The target was a fluoroacetyl-CoA-specific thioesterase-like domain-containing protein from Ruminococcus.

Target sequence: MKDITIGLTGTSELTVSENELAKNVGSGSLEVFATPVMIMLMEKAACSCITEYLEGDETTVGTEMNVKHTSATPKNMKVCAEAELLEVNGRELIFSVKAYDEAGDIGSGIHKRFLVYGDKFIQKTYSKI

Starting antibody Fv, with its heavy (HC) and light (LC) chains each numbered sequentially: VH: QVQLVQSGAEVKKPGASVKVSCKASGYTFTDYIINWVRQAPRQGLEWMGMINPDDGSTRYAQKFKDRVTMTRDTSTSTVYMELSSLRSEDTAVYYCAREGVNENHEYVVYWGQGTLVTVSS VL: DIVMTQTPLSLSVTPGQPASISCRSSESLLGSLGITSLYWYLHKPGQPPQLLIYLVNKRASGVPDRFSGSGSGTDFTLKISRVEAEDVGVYYCMQDEDFPITFGGGTKVEIK

Folding the sequences together gives this model.
Amino acid sequence: MKDITIGLTGTSELTVSENELAKNVGSGSLEVFATPVMIMLMEKAACSCITEYLEGDETTVGTEMNVKHTSATPKNMKVCAEAELLEVNGRELIFSVKAYDEAGDIGSGIHKRFLVYGDKFIQKTYSKI
Amino acid sequence: QVQLVQSGAEVKKPGASVKVSCKASGYTFTDYIINWVRQAPRQGLEWMGMINPDDGSTRYAQKFKDRVTMTRDTSTSTVYMELSSLRSEDTAVYYCAREGVNENHEYVVYWGQGTLVTVSS
Amino acid sequence: DIVMTQTPLSLSVTPGQPASISCRSSESLLGSLGITSLYWYLHKPGQPPQLLIYLVNKRASGVPDRFSGSGSGTDFTLKISRVEAEDVGVYYCMQDEDFPITFGGGTKVEIK
């Protein structure tokens, strides 16, 4: 990994379609923006903070997502997630994450990722079977 | 049968280069990384680097990064390790090794037979 | 670089007796998501290295059950419950949790 600076930011966004509703994802019964999709969007934002710093087969895997989903979002509304790199502890990366829709904040928390080497990580994971 | 067959022993002078080949058979060549490991006389095992045959990407140990080049030829299922600016301490047996999970989900490592490279004036 | 330190450097064992080899890493090998990337090899003269144990405690295919691995974090052990003549050689621990991949210095096992 290239030398990395605390304070790097990244974003990710989507417009809520049928595919992002809790009813259709299967995480709930209502036609509102699904919590797991908000989490996925936050994770994408965190990955985007550091993509330019990865070398070779380097990647990160998520190890912790500690967030609150504090406001519901209707279909057809835009959602944005933002991440900021807070700490680098060897290969552990700690991010603040937040999300908002067109009306305001909808979630926030802390996300942790760990730097791994993709080619070997996949092989080790599949040795569990 | 998975096999890794390496090129024959070589004798080189200091300052020369050597290119060792490792031909793979018995599996899908591009599915597994290939490592290069050497052992100098009376010394332990030393990792030199690896190559992903799918895209040709490489990772080298810092000690070798300025002198080693690993390549592959997918049409012949062969990887190559070239070490330049040879020194007497580069005298060693050089191994290629394929590691990974087989179809039975067992972690296995297959080694080439080794290639002795002797560097002497 | 993660330094791998093996003890003892050599071991002379009466056939049928147990043997134990220690390996310590300079950094924790506790990876992400429950994976600890520590391996044991046997290297006999004139042969390529042979994988014995992967991921701390899993025996490679064809390896007798008299071989076992244990440990966590930075401290790992290979045990041979009853040493046989075919077990003679140099044993290496190896880590591939972080690059470069590094080996221990080796432990030579001989029969008395």
């Amino acid at each position: 990994m290239k030398d990395i600076t605390i304070g790097l930011t990244g974003t990710s966004e989507l417009t809520v379609s049928e595919n992002e509703l809790a009813k259709n994802v299967g995480s709930g019964s209502l036609e509102v923006f699904a919590t797991p999709v908000m989490i996925m969007l936050m994770e994408k934002a965190a990955c985007s903070c550091i993509t330019e710093y990865l070398e070779g087969d380097e990647t990160t895997v998520g190890t912790e997502m500690n967030v609150k989903h504090t406001s519901a979002t209707p279909k057809n509304m835009k959602v944005c997630a933002e991440a900021e790199l807070l700490e680098v502890n060897g290969r552990e990366l700690i991010f603040s994450v937040k999300a908002y829709d067109e009306a305001g904040d909808i979630g926030s928390g802390i996300h942790k990722r760990f730097l791994v080497y993709g080619d070997k990580f996949i092989q080790k994971t599949y040795s569990k079977i | 049968q998975v096999q890794l067959v390496q090129s024959g022993a070589e004798v080189k002078k200091p300052g020369a280069s050597v290119k060792v080949s490792c031909k793979a058979s018995g599996y899908t060549f591009t599915d597994y990384i290939i490592n290069w490991v050497r052992q100098a006389p009376r010394q332990g095992l030393e990792w030199m680097g690896m190559i992903n045959p799918d895209d040709g990407s490489t990772r080298y140990a810092q000690k070798f990064k300025d002198r080693v080049t690993m390549t592959r030829d997918t049409s012949t299922s062969t990887v190559y390790m070239e070490l330049s600016s040879l020194r007497s301490e580069d005298t060693a047996v050089y191994y290629c090794a394929r590691e990974g999970v087989n179809e039975n989900h067992e972690y296995v490592v297959y080694w080439g037979q080794g290639t002795l490279v002797t560097v002497s004036s | 670089d993660i330094v791998m330190t093996q003890t003892p450097l050599s071991l002379s064992v009466t056939p049928g007796q147990p043997a134990s080899i220690s390996c310590r890493s300079s950094e924790s090998l506790l990876g992400s998501l429950g994976i600890t990337s520590l391996y044991w090899y046997l290297h006999k003269p004139g042969q390529p290295p042979q994988l014995l144990i992967y991921l701390v405690n899993k025996r490679a295919s064809g390896v007798p059950d008299r071989f076992s691995g244990s440990g966590s974090g930075t401290d790992f052990t290979l045990k041979i419950s009853r040493v046989e003549a075919e077990d003679v050689g140099v044993y290496y621990c190896m880590q591939d949790e972080d690059f470069p991949i590094t080996f221990g210095g080796g432990t030579k096992v001989e029969i008395k």

Every structure and binding effect described here was computed, not measured.

## Step 1: LC I35->M

With LC I35->M in CDR-L1, predicted affinity held steady. Isoleucine lay against target K124, while methionine also reached F121 and T125. The wider contact brought no evident benefit, and the starting design remained the incumbent.

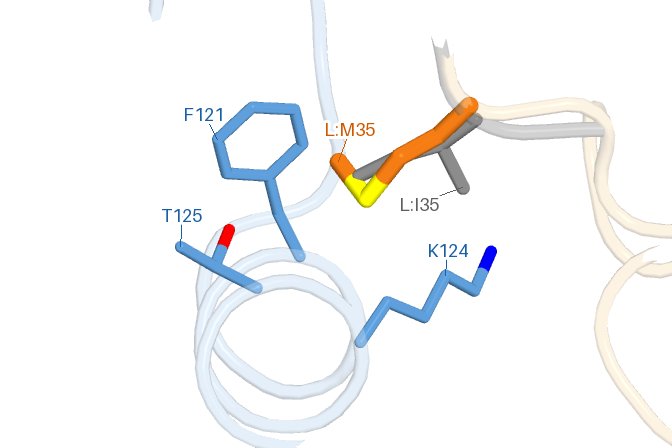
LC I35->M is shown with the old side chain in gray, the new one in orange, and target F121, K124 and T125 in blue. In every panel, a dashed line is a polar contact in that particular model; the text goes by what most predictions agree on, which may be fewer bonds.

## Step 2: HC Y107->A

For HC Y107->A in CDR-H3, the computed consequence was weaker binding. Tyrosine had rested on the target's helical S127. Lost bulk was a plausible cause, but the alanine variant could not be placed reliably. It was dropped.

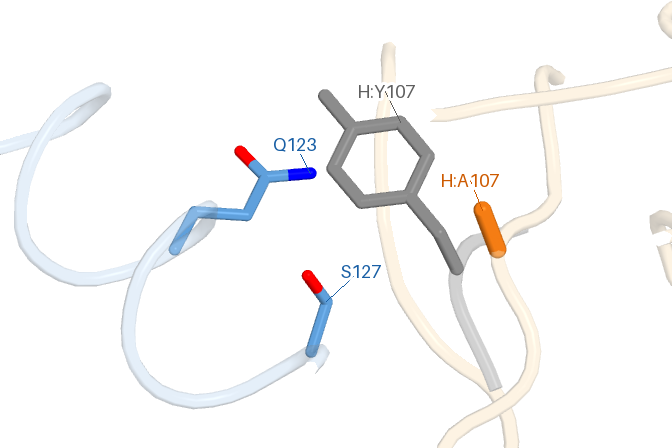
HC Y107->A is shown with target Q123 and S127.

## Step 3: HC S57->Y

Predicted binding by the HC S57->Y variant surpassed that of the incumbent, which it replaced. This CDR-H2 serine had made no lasting contact, whereas tyrosine reached target loop residues E55 and G56, probably bridging a gap. Elsewhere, LC I35 picked up target F121.

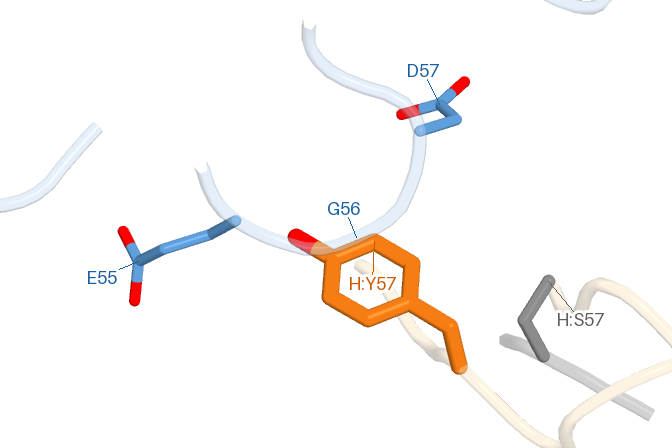
HC S57->Y is shown with target E55, G56 and D57.

## Step 4: LC L33->Y

According to the prediction, LC L33->Y left the binder no better or worse at holding the target. The CDR-L1 leucine touched target V61 and F121. Tyrosine kept both, added G62 and T63, and hydrogen-bonded to the G62 backbone. LC I35 lost target F121, perhaps offsetting those gains, and the incumbent stayed.

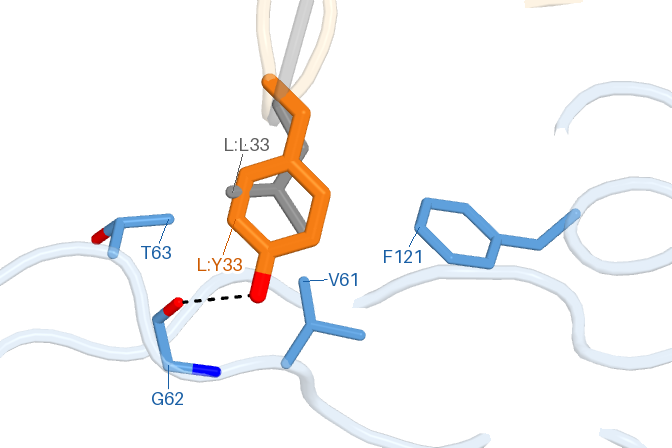
LC L33->Y is shown with target V61, G62, T63 and F121.

## Step 5: LC Y39->L

When the binder carried LC Y39->L, its modelled affinity fell. This CDR-L1 tyrosine only grazed target K124, and leucine found no stable partner. LC S37 gained packing against target K124, while LC E97 lost its packing against target R91. These small shifts did not clearly explain the decline. The swap was discarded.

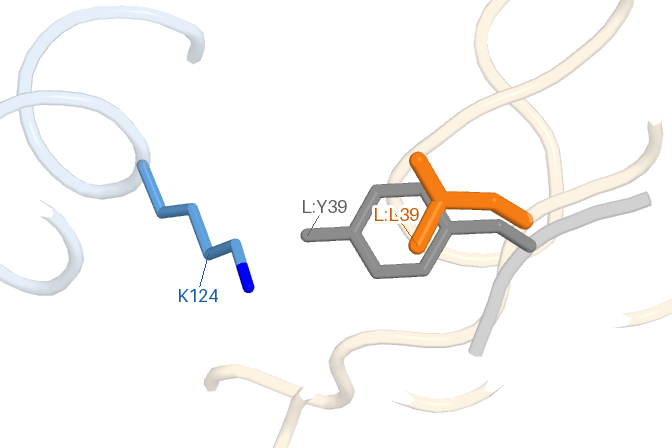
LC Y39->L is shown with target K124.

## Step 6: LC D98->R

The predicted effect of LC D98->R in CDR-L3 was poorer binding. Aspartate had formed a salt bridge with target R91 and a hydrogen bond to Y117. The variant gave no dependable structure, so repulsion between the two arginines was only a likely explanation. Aspartate was retained.

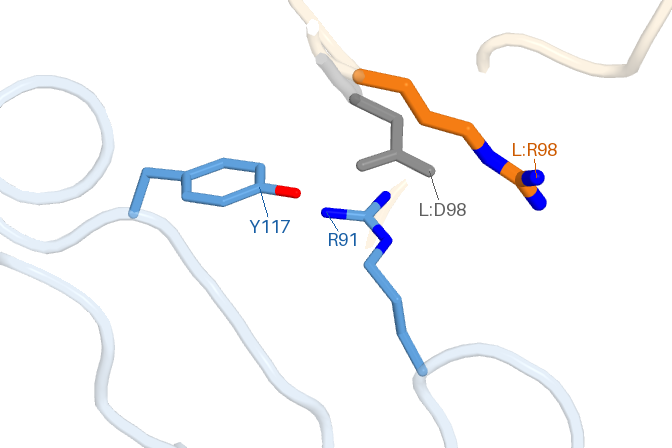
LC D98->R is shown with target R91 and Y117.

## Step 7: LC D96->Q

Computed binding by the LC D96->Q variant trailed far behind that of the incumbent. The CDR-L3 aspartate had paired with both K120 and K124 on the target helix and made a backbone hydrogen bond with K124. Neutral glutamine could not supply those salt bridges, which probably accounted for the drop, though its placement was uncertain. The incumbent stood.

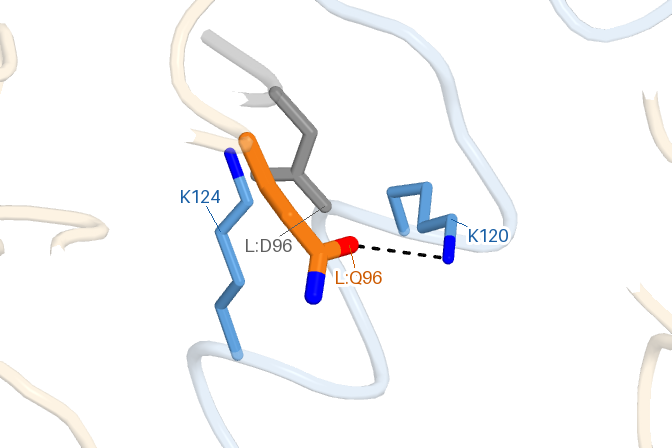
LC D96->Q is shown with target K120 and K124.

## Step 8: LC L33->T

In the prediction, LC L33->T made little difference to the binder's hold, and it was not adopted. Threonine kept target F121 but gave up V61, and LC I35 again lost target F121. Similar results for leucine, tyrosine and threonine suggested a tolerant position.

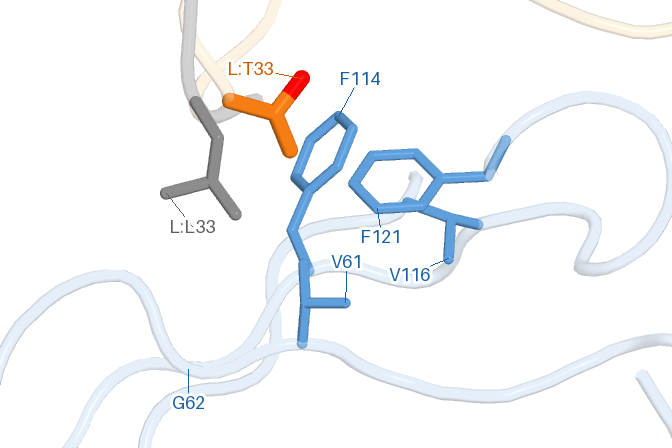
LC L33->T is shown with target V61, G62, F114, V116 and F121.

## Step 9: HC I33->Y/LC E97->L

With HC I33->Y/LC E97->L, expected affinity fell. In CDR-H1, tyrosine kept isoleucine's contact with target D119 and added packing and a hydrogen bond to target D57. In CDR-L3, leucine preserved the packing and backbone hydrogen bond with target R91 but lost the salt bridge. That loss may have outweighed the gain, but neither swap was tested alone. Neither was kept.

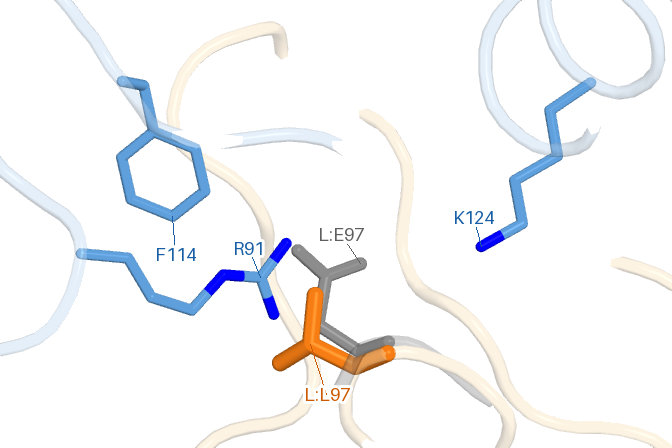
LC E97->L is shown with target R91, F114 and K124.

## Step 10: LC S32->P

For LC S32->P, the computed result was much stronger binding, and the variant became the incumbent. Serine had touched only target F114, whereas proline lay against V61, F114 and V116. Its nonpolar ring probably suited this hydrophobic patch on the target's strands and may also have stiffened CDR-L1. The gain came although LC E97 lost packing against target R91.

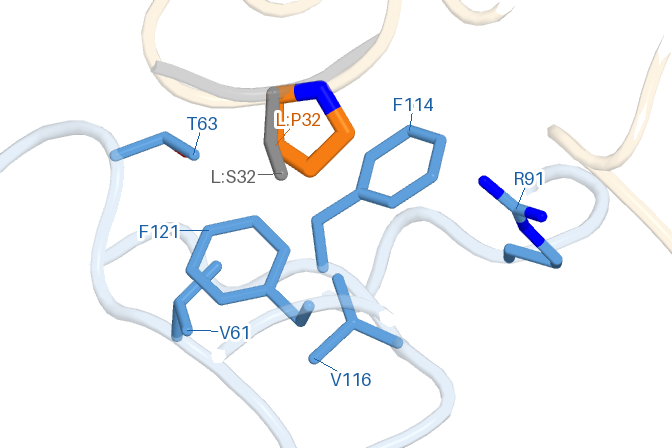
LC S32->P is shown with target residues including V61, F114 and V116.

## Step 11: HC R59->L

Modelled binding by the HC R59->L variant fell short of the incumbent's, so arginine stayed. From CDR-H2 it had formed salt bridges with target D57 and E58 and leaned on Y117, while leucine made no persistent contact. HC I33 and HC N52 also lost target D119, and HC V101 lost its backbone hydrogen bond to target Q123. The arginine thus appeared to help seat the heavy chain.

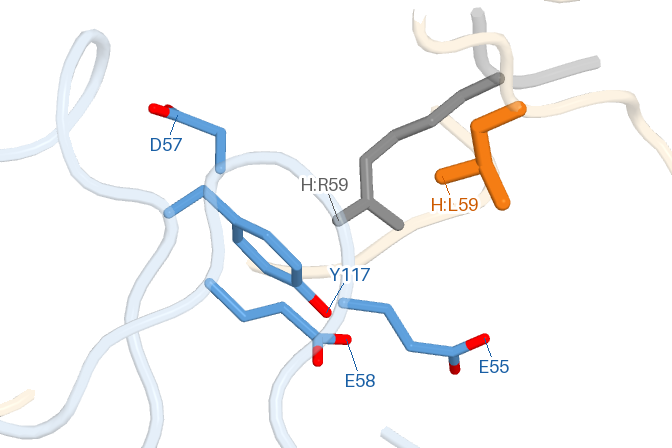
HC R59->L is shown with target E55, D57, E58 and Y117.

## Step 12: LC P32->D

According to the prediction, LC P32->D made the binder far worse at holding the target. No trustworthy structure emerged, but putting a charge where proline had met target V61, F114 and V116 was probably costly. Proline was retained.

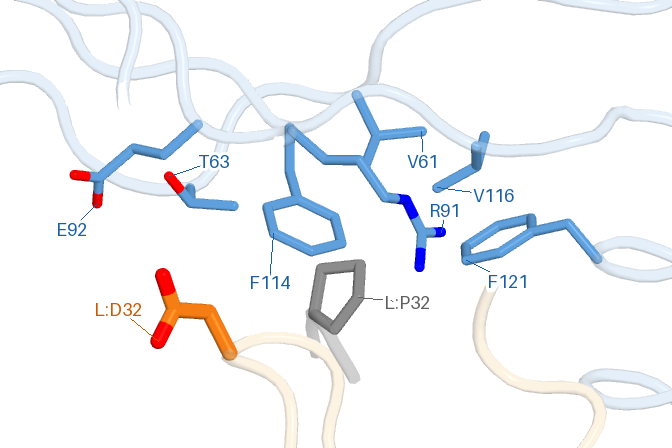
LC P32->D is shown with target residues including V61, E92, F114 and V116.

## Step 13: LC L55->T

Once the binder carried LC L55->T in CDR-L2, its predicted affinity dropped. Leucine had rested against target K124, which the shorter threonine apparently could not reach. A new contact between LC Y54 and target S127 did not seem to compensate, and the swap was set aside.

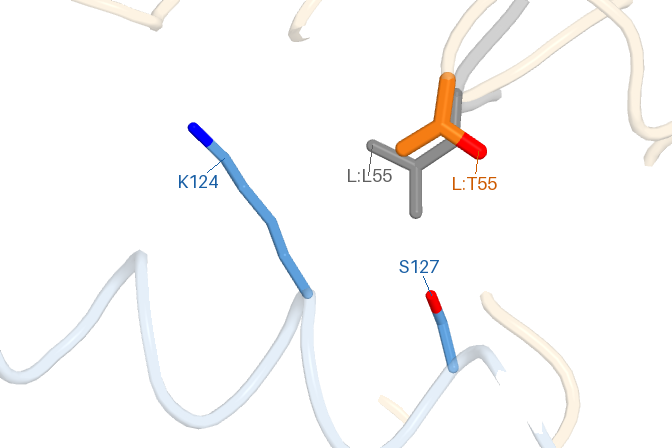
LC L55->T is shown with target K124 and S127.

## Step 14: HC V101->L/HC Y107->I

The modelled consequence of HC V101->L/HC Y107->I was improved binding, and both CDR-H3 swaps were kept. Leucine lost valine's backbone hydrogen bond to target Q123 but extended the packing from Q123 and S127 to Y126. Isoleucine maintained tyrosine's contact with target S127. HC E99 and the HC G100 backbone gained hydrogen bonds to target Q123, suggesting that the loop had resettled on the helix. Neither swap could be credited alone.

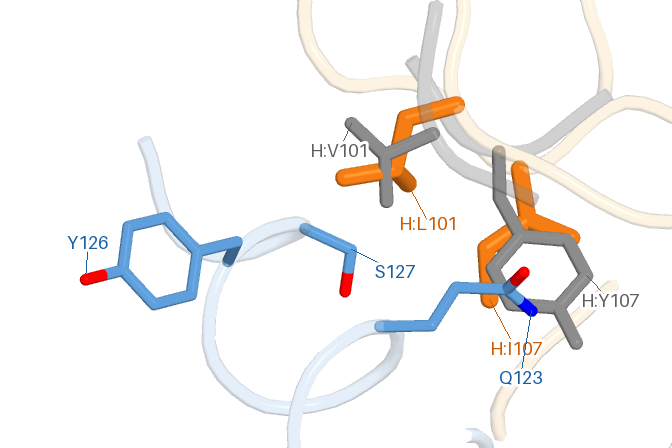
HC V101->L/HC Y107->I is shown with target Q123, Y126 and S127.

## The resulting design

The best design carried HC S57->Y/HC V101->L/HC Y107->I/LC S32->P. It had a confidently modelled interface and ranked far above the start in predicted binding.

Final sequence: VH: QVQLVQSGAEVKKPGASVKVSCKASGYTFTDYIINWVRQAPRQGLEWMGMINPDDGYTRYAQKFKDRVTMTRDTSTSTVYMELSSLRSEDTAVYYCAREGLNENHEIVVYWGQGTLVTVSS VL: DIVMTQTPLSLSVTPGQPASISCRSSESLLGPLGITSLYWYLHKPGQPPQLLIYLVNKRASGVPDRFSGSGSGTDFTLKISRVEAEDVGVYYCMQDEDFPITFGGGTKVEIK

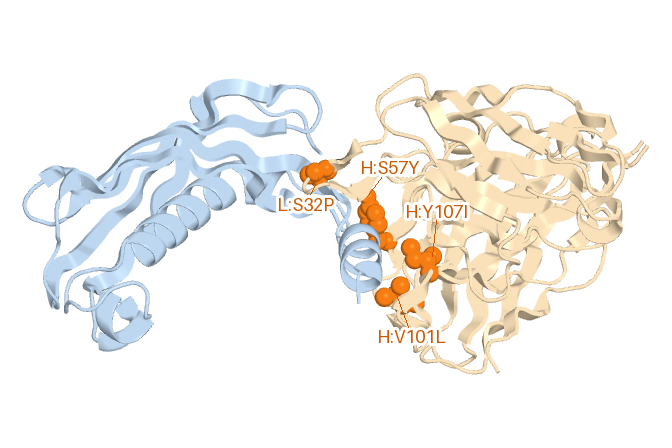
The whole final complex is shown with the target in pale blue, the binder in pale orange, and side chains that differ from the start as orange spheres.

## What the predictions favored

The predictions favored matched charges: aspartate at LC 96 facing target K120 and K124, acidic side chains at LC 98 and possibly LC 97 near target R91, and arginine at HC 59 beside target D57 and E58. HC E99 also paired with target K120 but was never varied.

For packing, they favored proline at LC 32 on the target's hydrophobic strands, tyrosine at HC 57 against target E55 and G56, and leucine at LC 55 against target K124. Sizeable hydrophobic side chains at HC 101 and HC 107 together suited the target helix around Y126 and S127. LC 33 and LC 35 tolerated the swaps tried, but extra contacts there brought no predicted gain.

The changes to avoid were neutralizing LC D96 or HC R59, reversing the charge of LC D98, placing an acid at LC 32, cutting HC 107 down to alanine, and shrinking LC Y39 or LC L55.